# Fitting a helical minibinder to aminopyrimidine aminohydrolase

The site on this aminopyrimidine aminohydrolase from Eubacteriales posed a problem of mixed chemistry. Small serines and an alanine lay along a helix among larger nonpolar side chains, with glutamates and lysines nearby. A binder had to cover the nonpolar surface while accommodating polar groups that are costly to take out of water.

Target sequence: MKFTDYLFDEVKDIWESYLNHPFVKEIGEGTLPKEKFKSYLIQDYLYLKEFSKVFAMGIVKSATIKEMKFFNRAAKGSMEDEAAIHIDYMKKLDIPPVEAEKCELEMISSSYTSYMQAVALTGGVKEIVMATLSCNWSYNYIGHYLYETYKDTLDTNYYKDWIKMYADNEFDELLKEWLDYTNNLCSNLSEEEMKKLTEIFIKSSLYELDFWNMAYEKVKEASI

Starting design, a 64-residue minibinder: MSPFDQLDRFIDRLMESAPVFRPLLAEYRRRLRAQRRRGGATAADFATAFDPLEEMERLARAAQ

Computed backbone of the complex, before any changes:
Amino acid sequence: MKFTDYLFDEVKDIWESYLNHPFVKEIGEGTLPKEKFKSYLIQDYLYLKEFSKVFAMGIVKSATIKEMKFFNRAAKGSMEDEAAIHIDYMKKLDIPPVEAEKCELEMISSSYTSYMQAVALTGGVKEIVMATLSCNWSYNYIGHYLYETYKDTLDTNYYKDWIKMYADNEFDELLKEWLDYTNNLCSNLSEEEMKKLTEIFIKSSLYELDFWNMAYEKVKEASI
Amino acid sequence: MSPFDQLDRFIDRLMESAPVFRPLLAEYRRRLRAQRRRGGATAADFATAFDPLEEMERLARAAQ
Repeated sequence: MKFTDYLFDEVKDIWESYLNHPFVKEIGEGTLPKEKFKSYLIQDYLYLKEFSKVFAMGIVKSATIKEMKFFNRAAKGSMEDEAAIHIDYMKKLDIPPVEAEKCELEMISSSYTSYMQAVALTGGVKEIVMATLSCNWSYNYIGHYLYETYKDTLDTNYYKDWIKMYADNEFDELLKEWLDYTNNLCSNLSEEEMKKLTEIFIKSSLYELDFWNMAYEKVKEASI
Repeated sequence: MSPFDQLDRFIDRLMESAPVFRPLLAEYRRRLRAQRRRGGATAADFATAFDPLEEMERLARAAQ
């Protein structure tokens, strides 16, 4: 059994909670109030900055140039490719990036990013991957679910570009690279290592749920 | 003692016992103080703010 199959089984109930979350459902329906999405975009923009720093730590902790290139691509993808769709929505919603930069992380976002960075400071590349993998993987999981569930109304959905990006073949290929790397890196774990790495992946998945809760409940944070 | 005062004291203890986290904890404290000045934090928000400090304490103990 691949380690990533084991990881999915361990978090399946948590990730089902994402699919049933009102924020996620309302994106799929096209009914999410734009003010909630604005709040989300600001916090996600600030999150991606801190997330990218974890990949920089991955470069520092890599033993080979091949590993360094993997984390370099991850950092670039977060800062440029994923940010591009969020910046497009920010333009549509009149959120200048310079104004988003002036906002503060909410406590949940600060807790999540501080956890990832603490793991990266004390661990190696295995721990860094466990702390970060759930974010990209769960977004792909959500994206495919929303695309298939709401495809009949997708063409008129304001959030269609967000859904399509996370369900896209290019994102699937990115995720496949991450899963292959994880299974290679984690092919011969002791039981103790497996438990430690799984705990990190579960904890990151729980922080992700808190992020969805924050995004839905913190509309007043979107006032710029 | 307020939840913010409890968080601030926890951060002081970690900065002393786990120097590797000092730059991270300094930024974390700055964000907490900014949130306090802004207001509107709930009891649930403060409970969530303790989570990474407890994880940092656990990570530091495991490294000994």

All structures and binding outcomes described here were predicted by computation, and none came from an experiment.

The binder initially met the target through its second and third helices. Each variant was made from the parent, meaning the best design up to that point, and every mutated position belonged to the binder.

## The serine face and the nonpolar patch beside it

Mutating Y to F at position 28, in helix 2, was predicted to be harmless, and the starting design remained the parent. With or without its hydroxyl, the ring rested against target S110 and S114. A backbone hydrogen bond between binder T48 and target S111 disappeared at no evident cost.

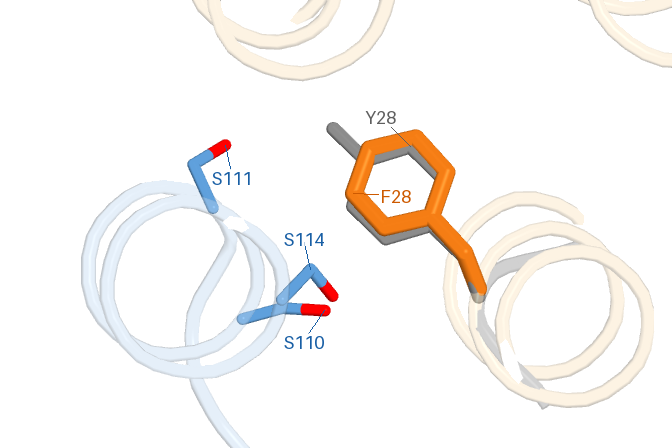
Y to F at position 28, with the old side chain in gray, the new one in orange, and target S110, S111 and S114 in blue. The close-ups each come from a single predicted structure, whose polar contacts are dashed; the description keeps to bonds found in a majority of the models.

With L to N at position 59, in helix 3, the variant scored level with the parent and was not carried forward. Leucine had covered target A118 and V119, whereas asparagine leaned on target T122 and hydrogen-bonded to it. Other contacts came and went, with binder P52 gaining target S114 and Y115 and binder E55 leaving target K203. These exchanges may have offset one another.

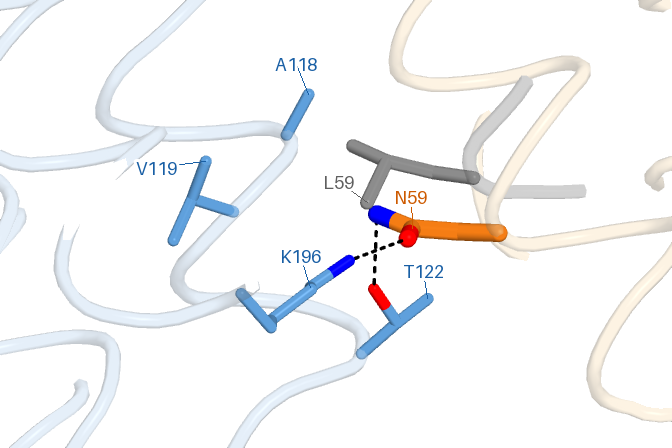
L to N at position 59, beside target A118, V119, T122 and K196.

L to F at position 59 brought a large predicted loss. The variant could not be placed reliably on the target, so there were no new contacts to interpret. One possibility was that the ring was too bulky for the space leucine had occupied against target A118 and V119.

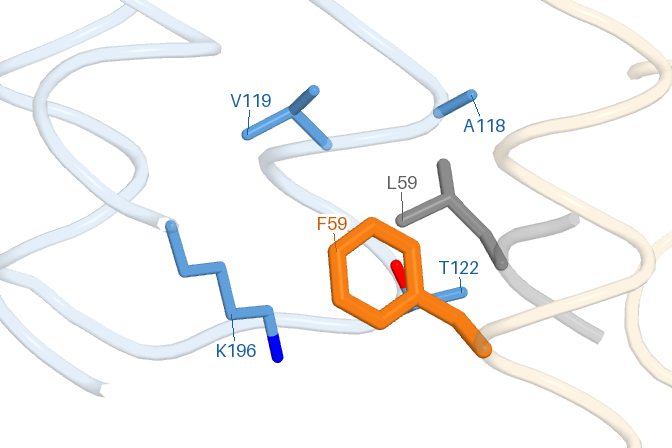
L to F at position 59, with target A118, V119, T122 and K196.

## The acidic loop and the adjoining helix

A variant combining Q to R at position 35 with T to A at position 48 scored far above the parent. In helix 2, R35 kept the glutamine's contact with target M107 and added a salt bridge to target E106. Arginine suited that pair chemically, offering a nonpolar stem to the methionine and a positive tip to the glutamate. In helix 3, A48 gave up the threonine's packing against target I108 and its backbone hydrogen bond with target S111. The salt bridge was a plausible source of the gain, but neither mutation was tried alone. Both passed into the new parent.

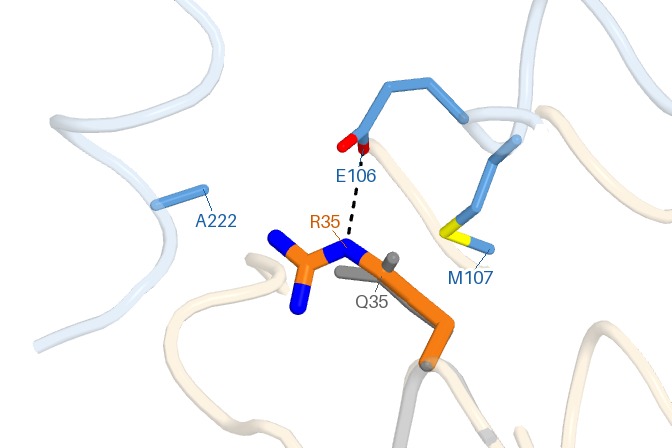
Q to R at position 35, with target E106, M107 and A222.

On this parent, Y to F at position 28 was computed to be strongly unfavorable. Tyrosine had lain against target S110 and S114, but phenylalanine only grazed those serines and S111. The binder shifted, and its F46 came away from target M107. The hydroxyl may have helped to seat this parent on the polar surface, although the starting design had tolerated its removal.

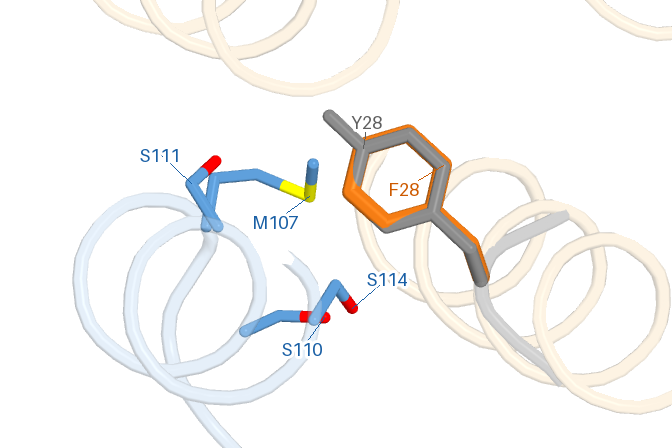
Y to F at position 28, among target M107, S110, S111 and S114.

Pairing S to D at position 2 with Y to F at position 28 gave a predicted loss. Position 2, in the binder's N-terminal loop, made no lasting contact as either residue. F28 stayed on target S114 but lost S110, again suggesting that tyrosine fitted the serines better in this parent. The contacts did not explain why the loss was smaller with D2 present.

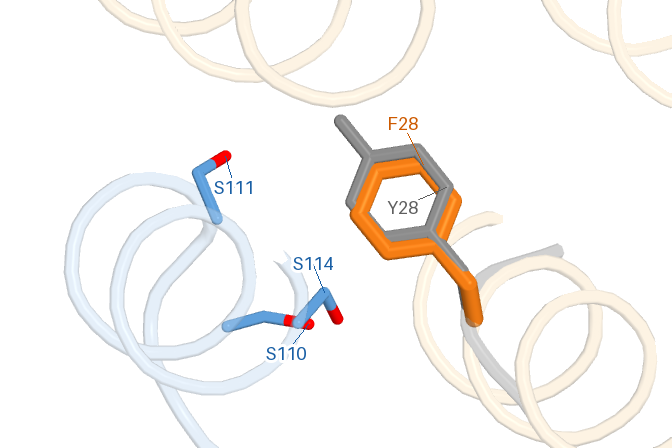
Y to F at position 28, facing target S110, S111 and S114.

## The charged flanks

D to W at position 51 and E to W at position 55, both in helix 3, were together predicted to be very harmful. Each acid had formed a salt bridge with target K203, and D51 had also hydrogen-bonded to target Y207. W51 instead lay against target Y115, K203 and Y207, while W55 spread over target Y115, A118, V119 and I200. Binder M56 lost target S114, and binder L59 lost target A118. The added nonpolar coverage apparently could not repay the missing charge pairs and disturbed packing.

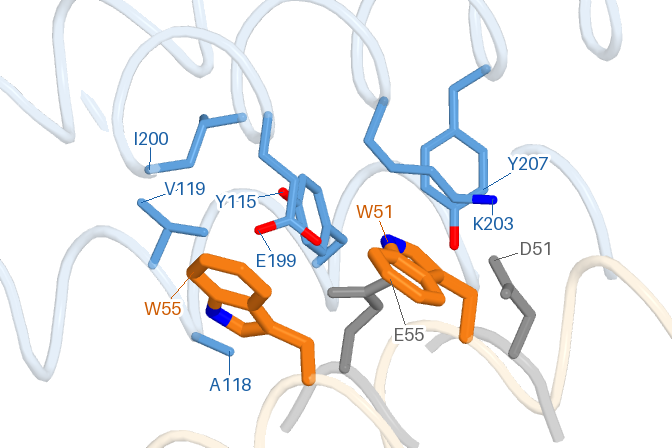
D to W at position 51 and E to W at position 55, with target residues including Y115, V119, K203 and Y207.

The variant with R to I at position 31 and D to I at position 51 scored far below the parent. From helix 2, R31 had formed a salt bridge with target E50, packed against target L105 and hydrogen-bonded to target S110. Isoleucine merely rested on S110. I51 still touched target Y207 but could provide neither the hydrogen bond to it nor the salt bridge to target K203. Polar contacts vanished on both flanks, so the cost could not be assigned to either mutation.

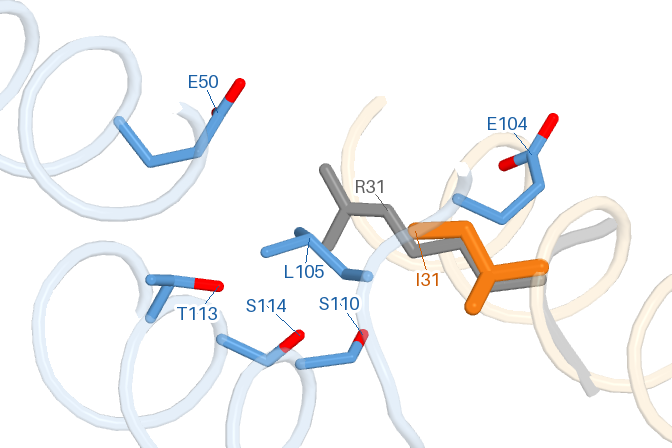
R to I at position 31, with target residues including E50, L105 and S110.

R to K at position 31, together with G to Q at position 39, produced a large predicted loss. Lysine preserved the charge, yet it missed target E50 and only brushed target L105 and S110. Position 39, in a binder loop, had no stable contact before or after. The binder moved, and its R38 lost a salt bridge to target E106. Arginine's reach and branched hydrogen-bonding group may have mattered, though replacing a flexible glycine could also have strained the loop.

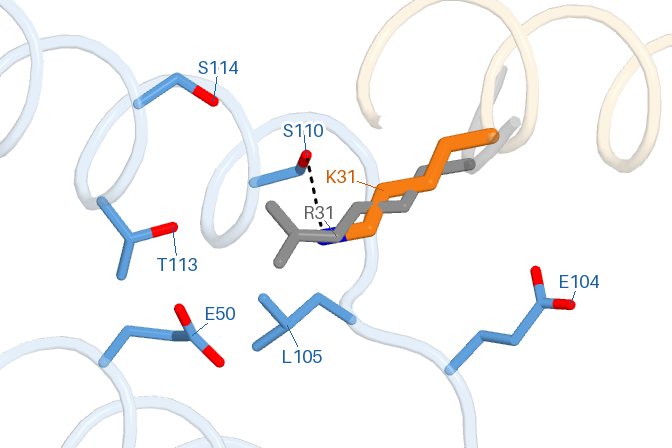
R to K at position 31, near target E50, E104, L105 and S110.

## The ends of the contact helices

Changing L to Y at position 32 and L to F at position 59 was computed to be highly unfavorable. In the parent, L32 of helix 2 had only skimmed target M107, while L59 sat on target A118 and V119. No dependable arrangement of the complex emerged for the variant. F59 alone had done the same to the starting design, which made it a suspect without clearing Y32.

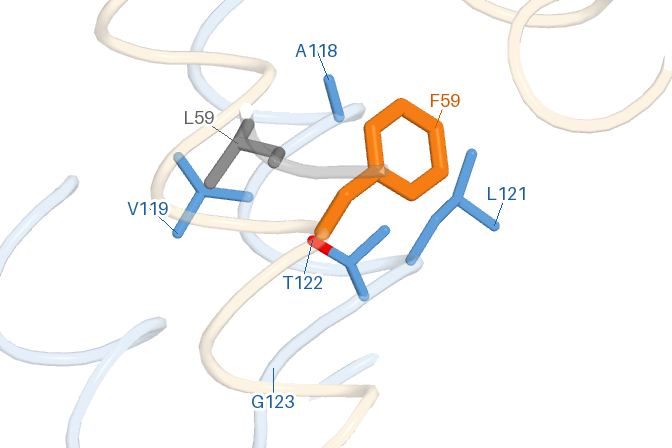
L to F at position 59, with the variant superimposed on the parent's pose beside target A118, V119, L121 and T122.

F to I at position 21 plus R to I at position 38, at opposite ends of helix 2, scored far below the parent. The F21 ring had spanned target A118, L121 and T122, whereas the smaller isoleucine scarcely reached L121. I38 lost the salt bridge to target E106 and found no other partner. The binder also shifted, losing the hydrogen bond from its R31 to target S110. Loosening both ends may have unseated the helix.

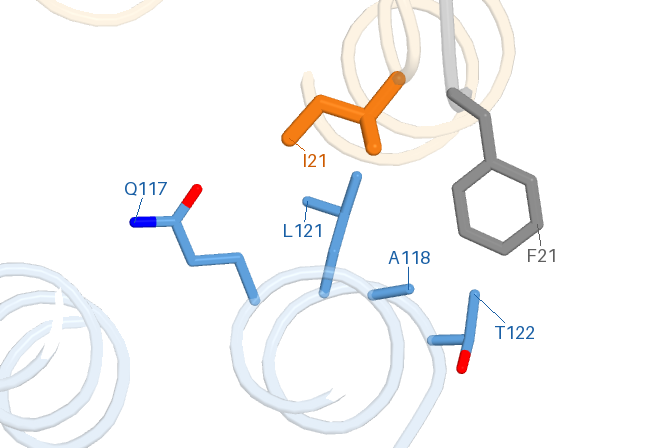
F to I at position 21, over target Q117, A118, L121 and T122.

R to Y at position 38 with G to Q at position 39 was predicted to be strongly harmful. Y38 made no persistent contact in place of the salt bridge to target E106, Q39 made only glancing contact with target K220, and binder F46 left target M107. The missing charge or the altered loop could have been responsible. Both variants containing Q39 fared badly, but each also replaced an arginine.

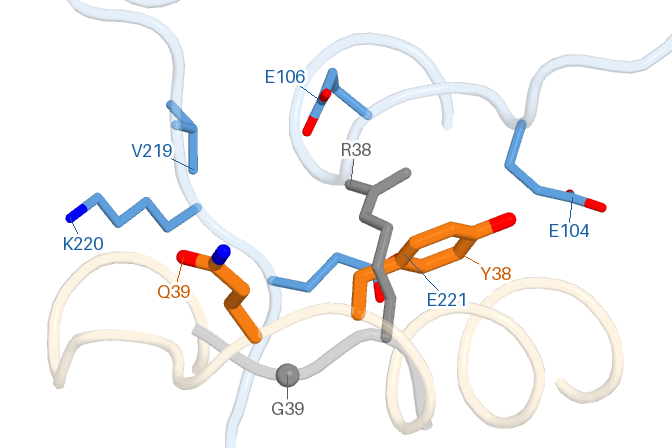
R to Y at position 38 and G to Q at position 39, with target E104, E106, V219, K220 and E221.

## The middle of the interface

P to A at position 52, within helix 3, gave a predicted gain. Alanine kept the contact with target S111 and added a backbone hydrogen bond with target Y207. Proline lacks a backbone NH and constrains a helix, so its replacement may have let this segment settle more comfortably. Elsewhere, binder F4 met target M107, binder V20 met target L121, and binder Y28 gained target S111. The salt bridge from binder R38 to target E106 was lost, which suggested that it was dispensable here. A52 joined R35 and A48 in the new parent.

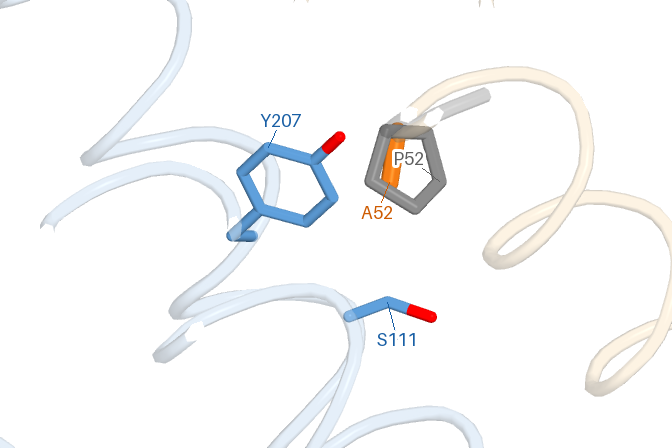
P to A at position 52, with target S111 and Y207.

Combining F to V at position 4 with Y to N at position 28 was computed to be unfavorable. In helix 1, valine no longer held target M107. Y28 had covered target S110, S111 and S114 and, in this parent, hydrogen-bonded to S111, whereas N28 offered only a hydrogen bond to S114. Binder V20 and L24 both came off target L121. A small polar group seemed a poor substitute for the ring, although V4 may have shared the blame.

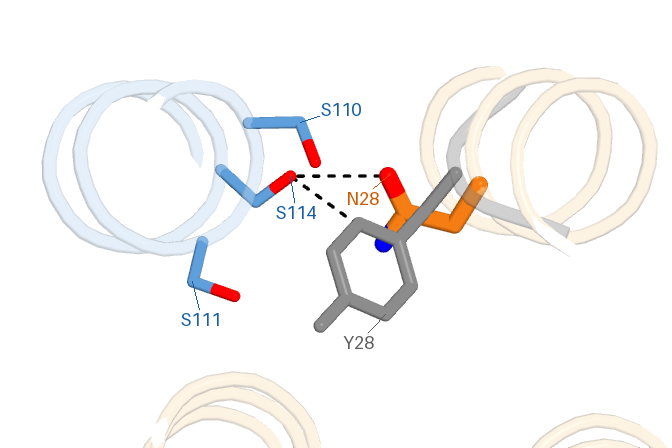
Y to N at position 28, alongside target S110, S111 and S114.

The variant with L to K at position 24, in helix 2, scored below the parent. Leucine had nestled among target S114, Q117, A118 and L121. Lysine kept S114, hydrogen-bonded to Q117 and formed a salt bridge with target E50, but left the nonpolar pair. Meanwhile binder R31 lost its bonds to target E50 and S110, and binder E27 came close to the like charge of that glutamate. The new salt bridge thus appeared to come at the expense of an existing one.

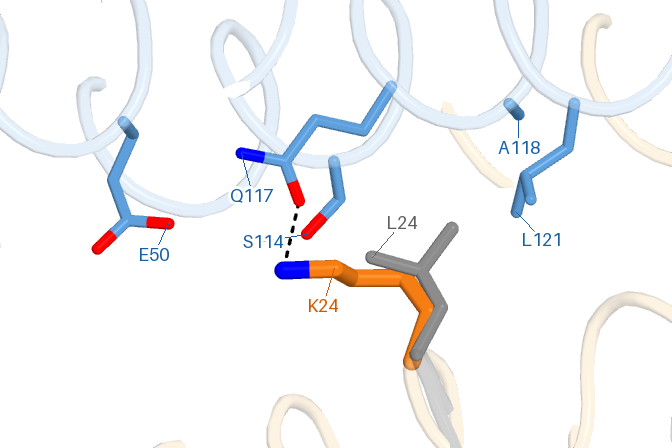
L to K at position 24, with target E50, S114, Q117, A118 and L121.

## The nonpolar patches and their borders

L to F at position 59 was predicted to be harmful in this parent. Leucine had contacted target Y115, A118 and V119, while phenylalanine traded A118 for target I200. Every variant containing F59 had fallen behind its parent, yet asparagine had been tolerated in the starting design. Size and shape therefore seemed more important here than hydrophobicity alone.

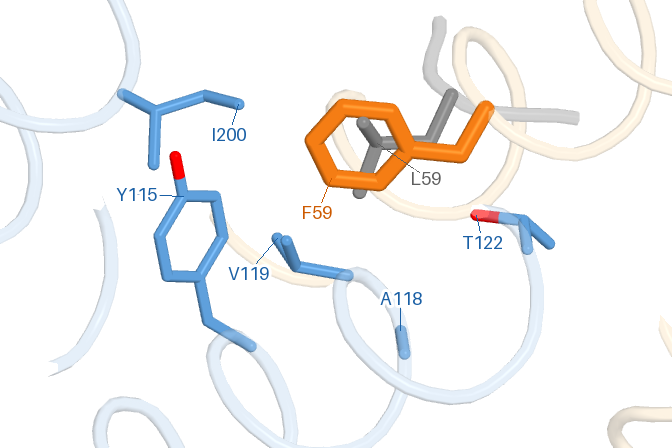
L to F at position 59, among target Y115, A118, V119, T122 and I200.

Mutating V to L at position 20, in helix 2, was computed to be neutral, and the parent kept its valine. Both side chains lay against target L121, and the extra carbon found no additional partner.

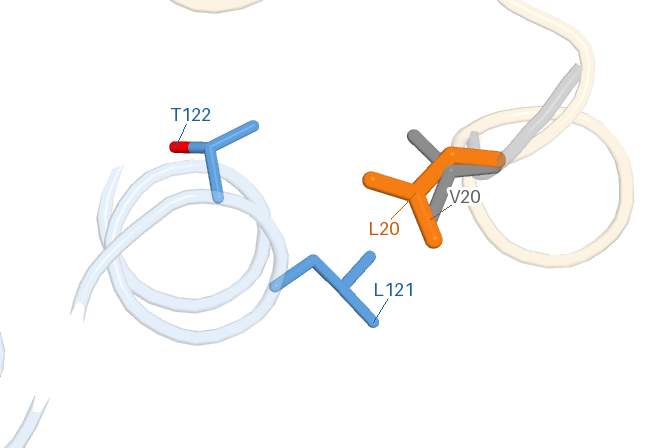
V to L at position 20, next to target L121 and T122.

D to I at position 45 and E to W at position 55, both in helix 3, together caused a large predicted loss. I45 kept target M107 and added I108. W55 stayed against target Y115 and K203 but could not form the salt bridge with the lysine. Binder F4 and F46 left target M107, and binder A48 lost the contact it had by then made with target I108. New contacts, including a salt bridge from binder R58 to target E199, apparently did not compensate. Both variants containing W55 lost heavily, consistent with a preference for an acid there, though neither isolated it.

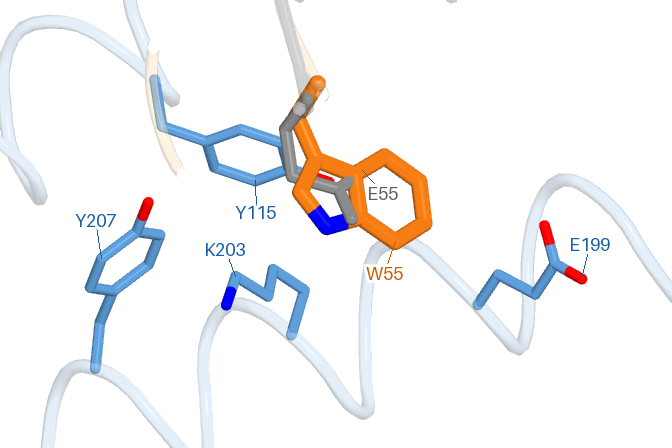
E to W at position 55, with target Y115, E199, K203 and Y207.

## The interface as a whole

The best design carried Q to R at position 35, T to A at position 48 and P to A at position 52. It scored far above the starting design, and its interface was predicted with confidence.

Final sequence: MSPFDQLDRFIDRLMESAPVFRPLLAEYRRRLRARRRRGGATAADFAAAFDALEEMERLARAAQ

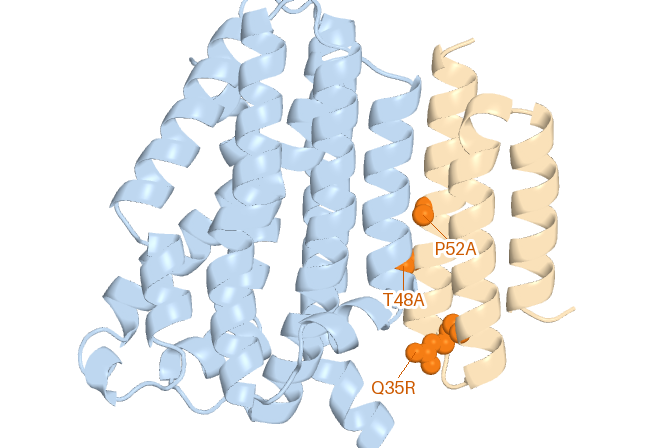
The whole final complex, with the target in pale blue, the binder in pale orange, and side chains that differ from the start as orange spheres.

The predictions favored a binder that packed closely along the target helix and matched the charges on either side. Binder F21, L24, M56 and L59 supplied nonpolar side chains around target A118, while binder F4, L32 and F46 gathered on target M107. Over the serines, tyrosine was preferred at position 28 once R35 and A48 were present. Alanine was favored over proline at position 52, and valine or leucine served equally at position 20.

On the acidic flank, the favored design used arginines at positions 30, 31 and 35 to pair with target E104, E50 and E106, respectively. On the other flank, it placed acids at positions 51 and 55 against target K203. The support for these charges came from modelled contacts and paired mutations, and position 30 was never varied.

The predictions argued against phenylalanine at position 59 and lysine at position 24. With less certainty about individual causes, they also disfavored shrinking the rings at positions 21 and 28, replacing R31 even with lysine, and exchanging the acids at positions 51 and 55 for bulky nonpolar residues, even when those touched more of the target.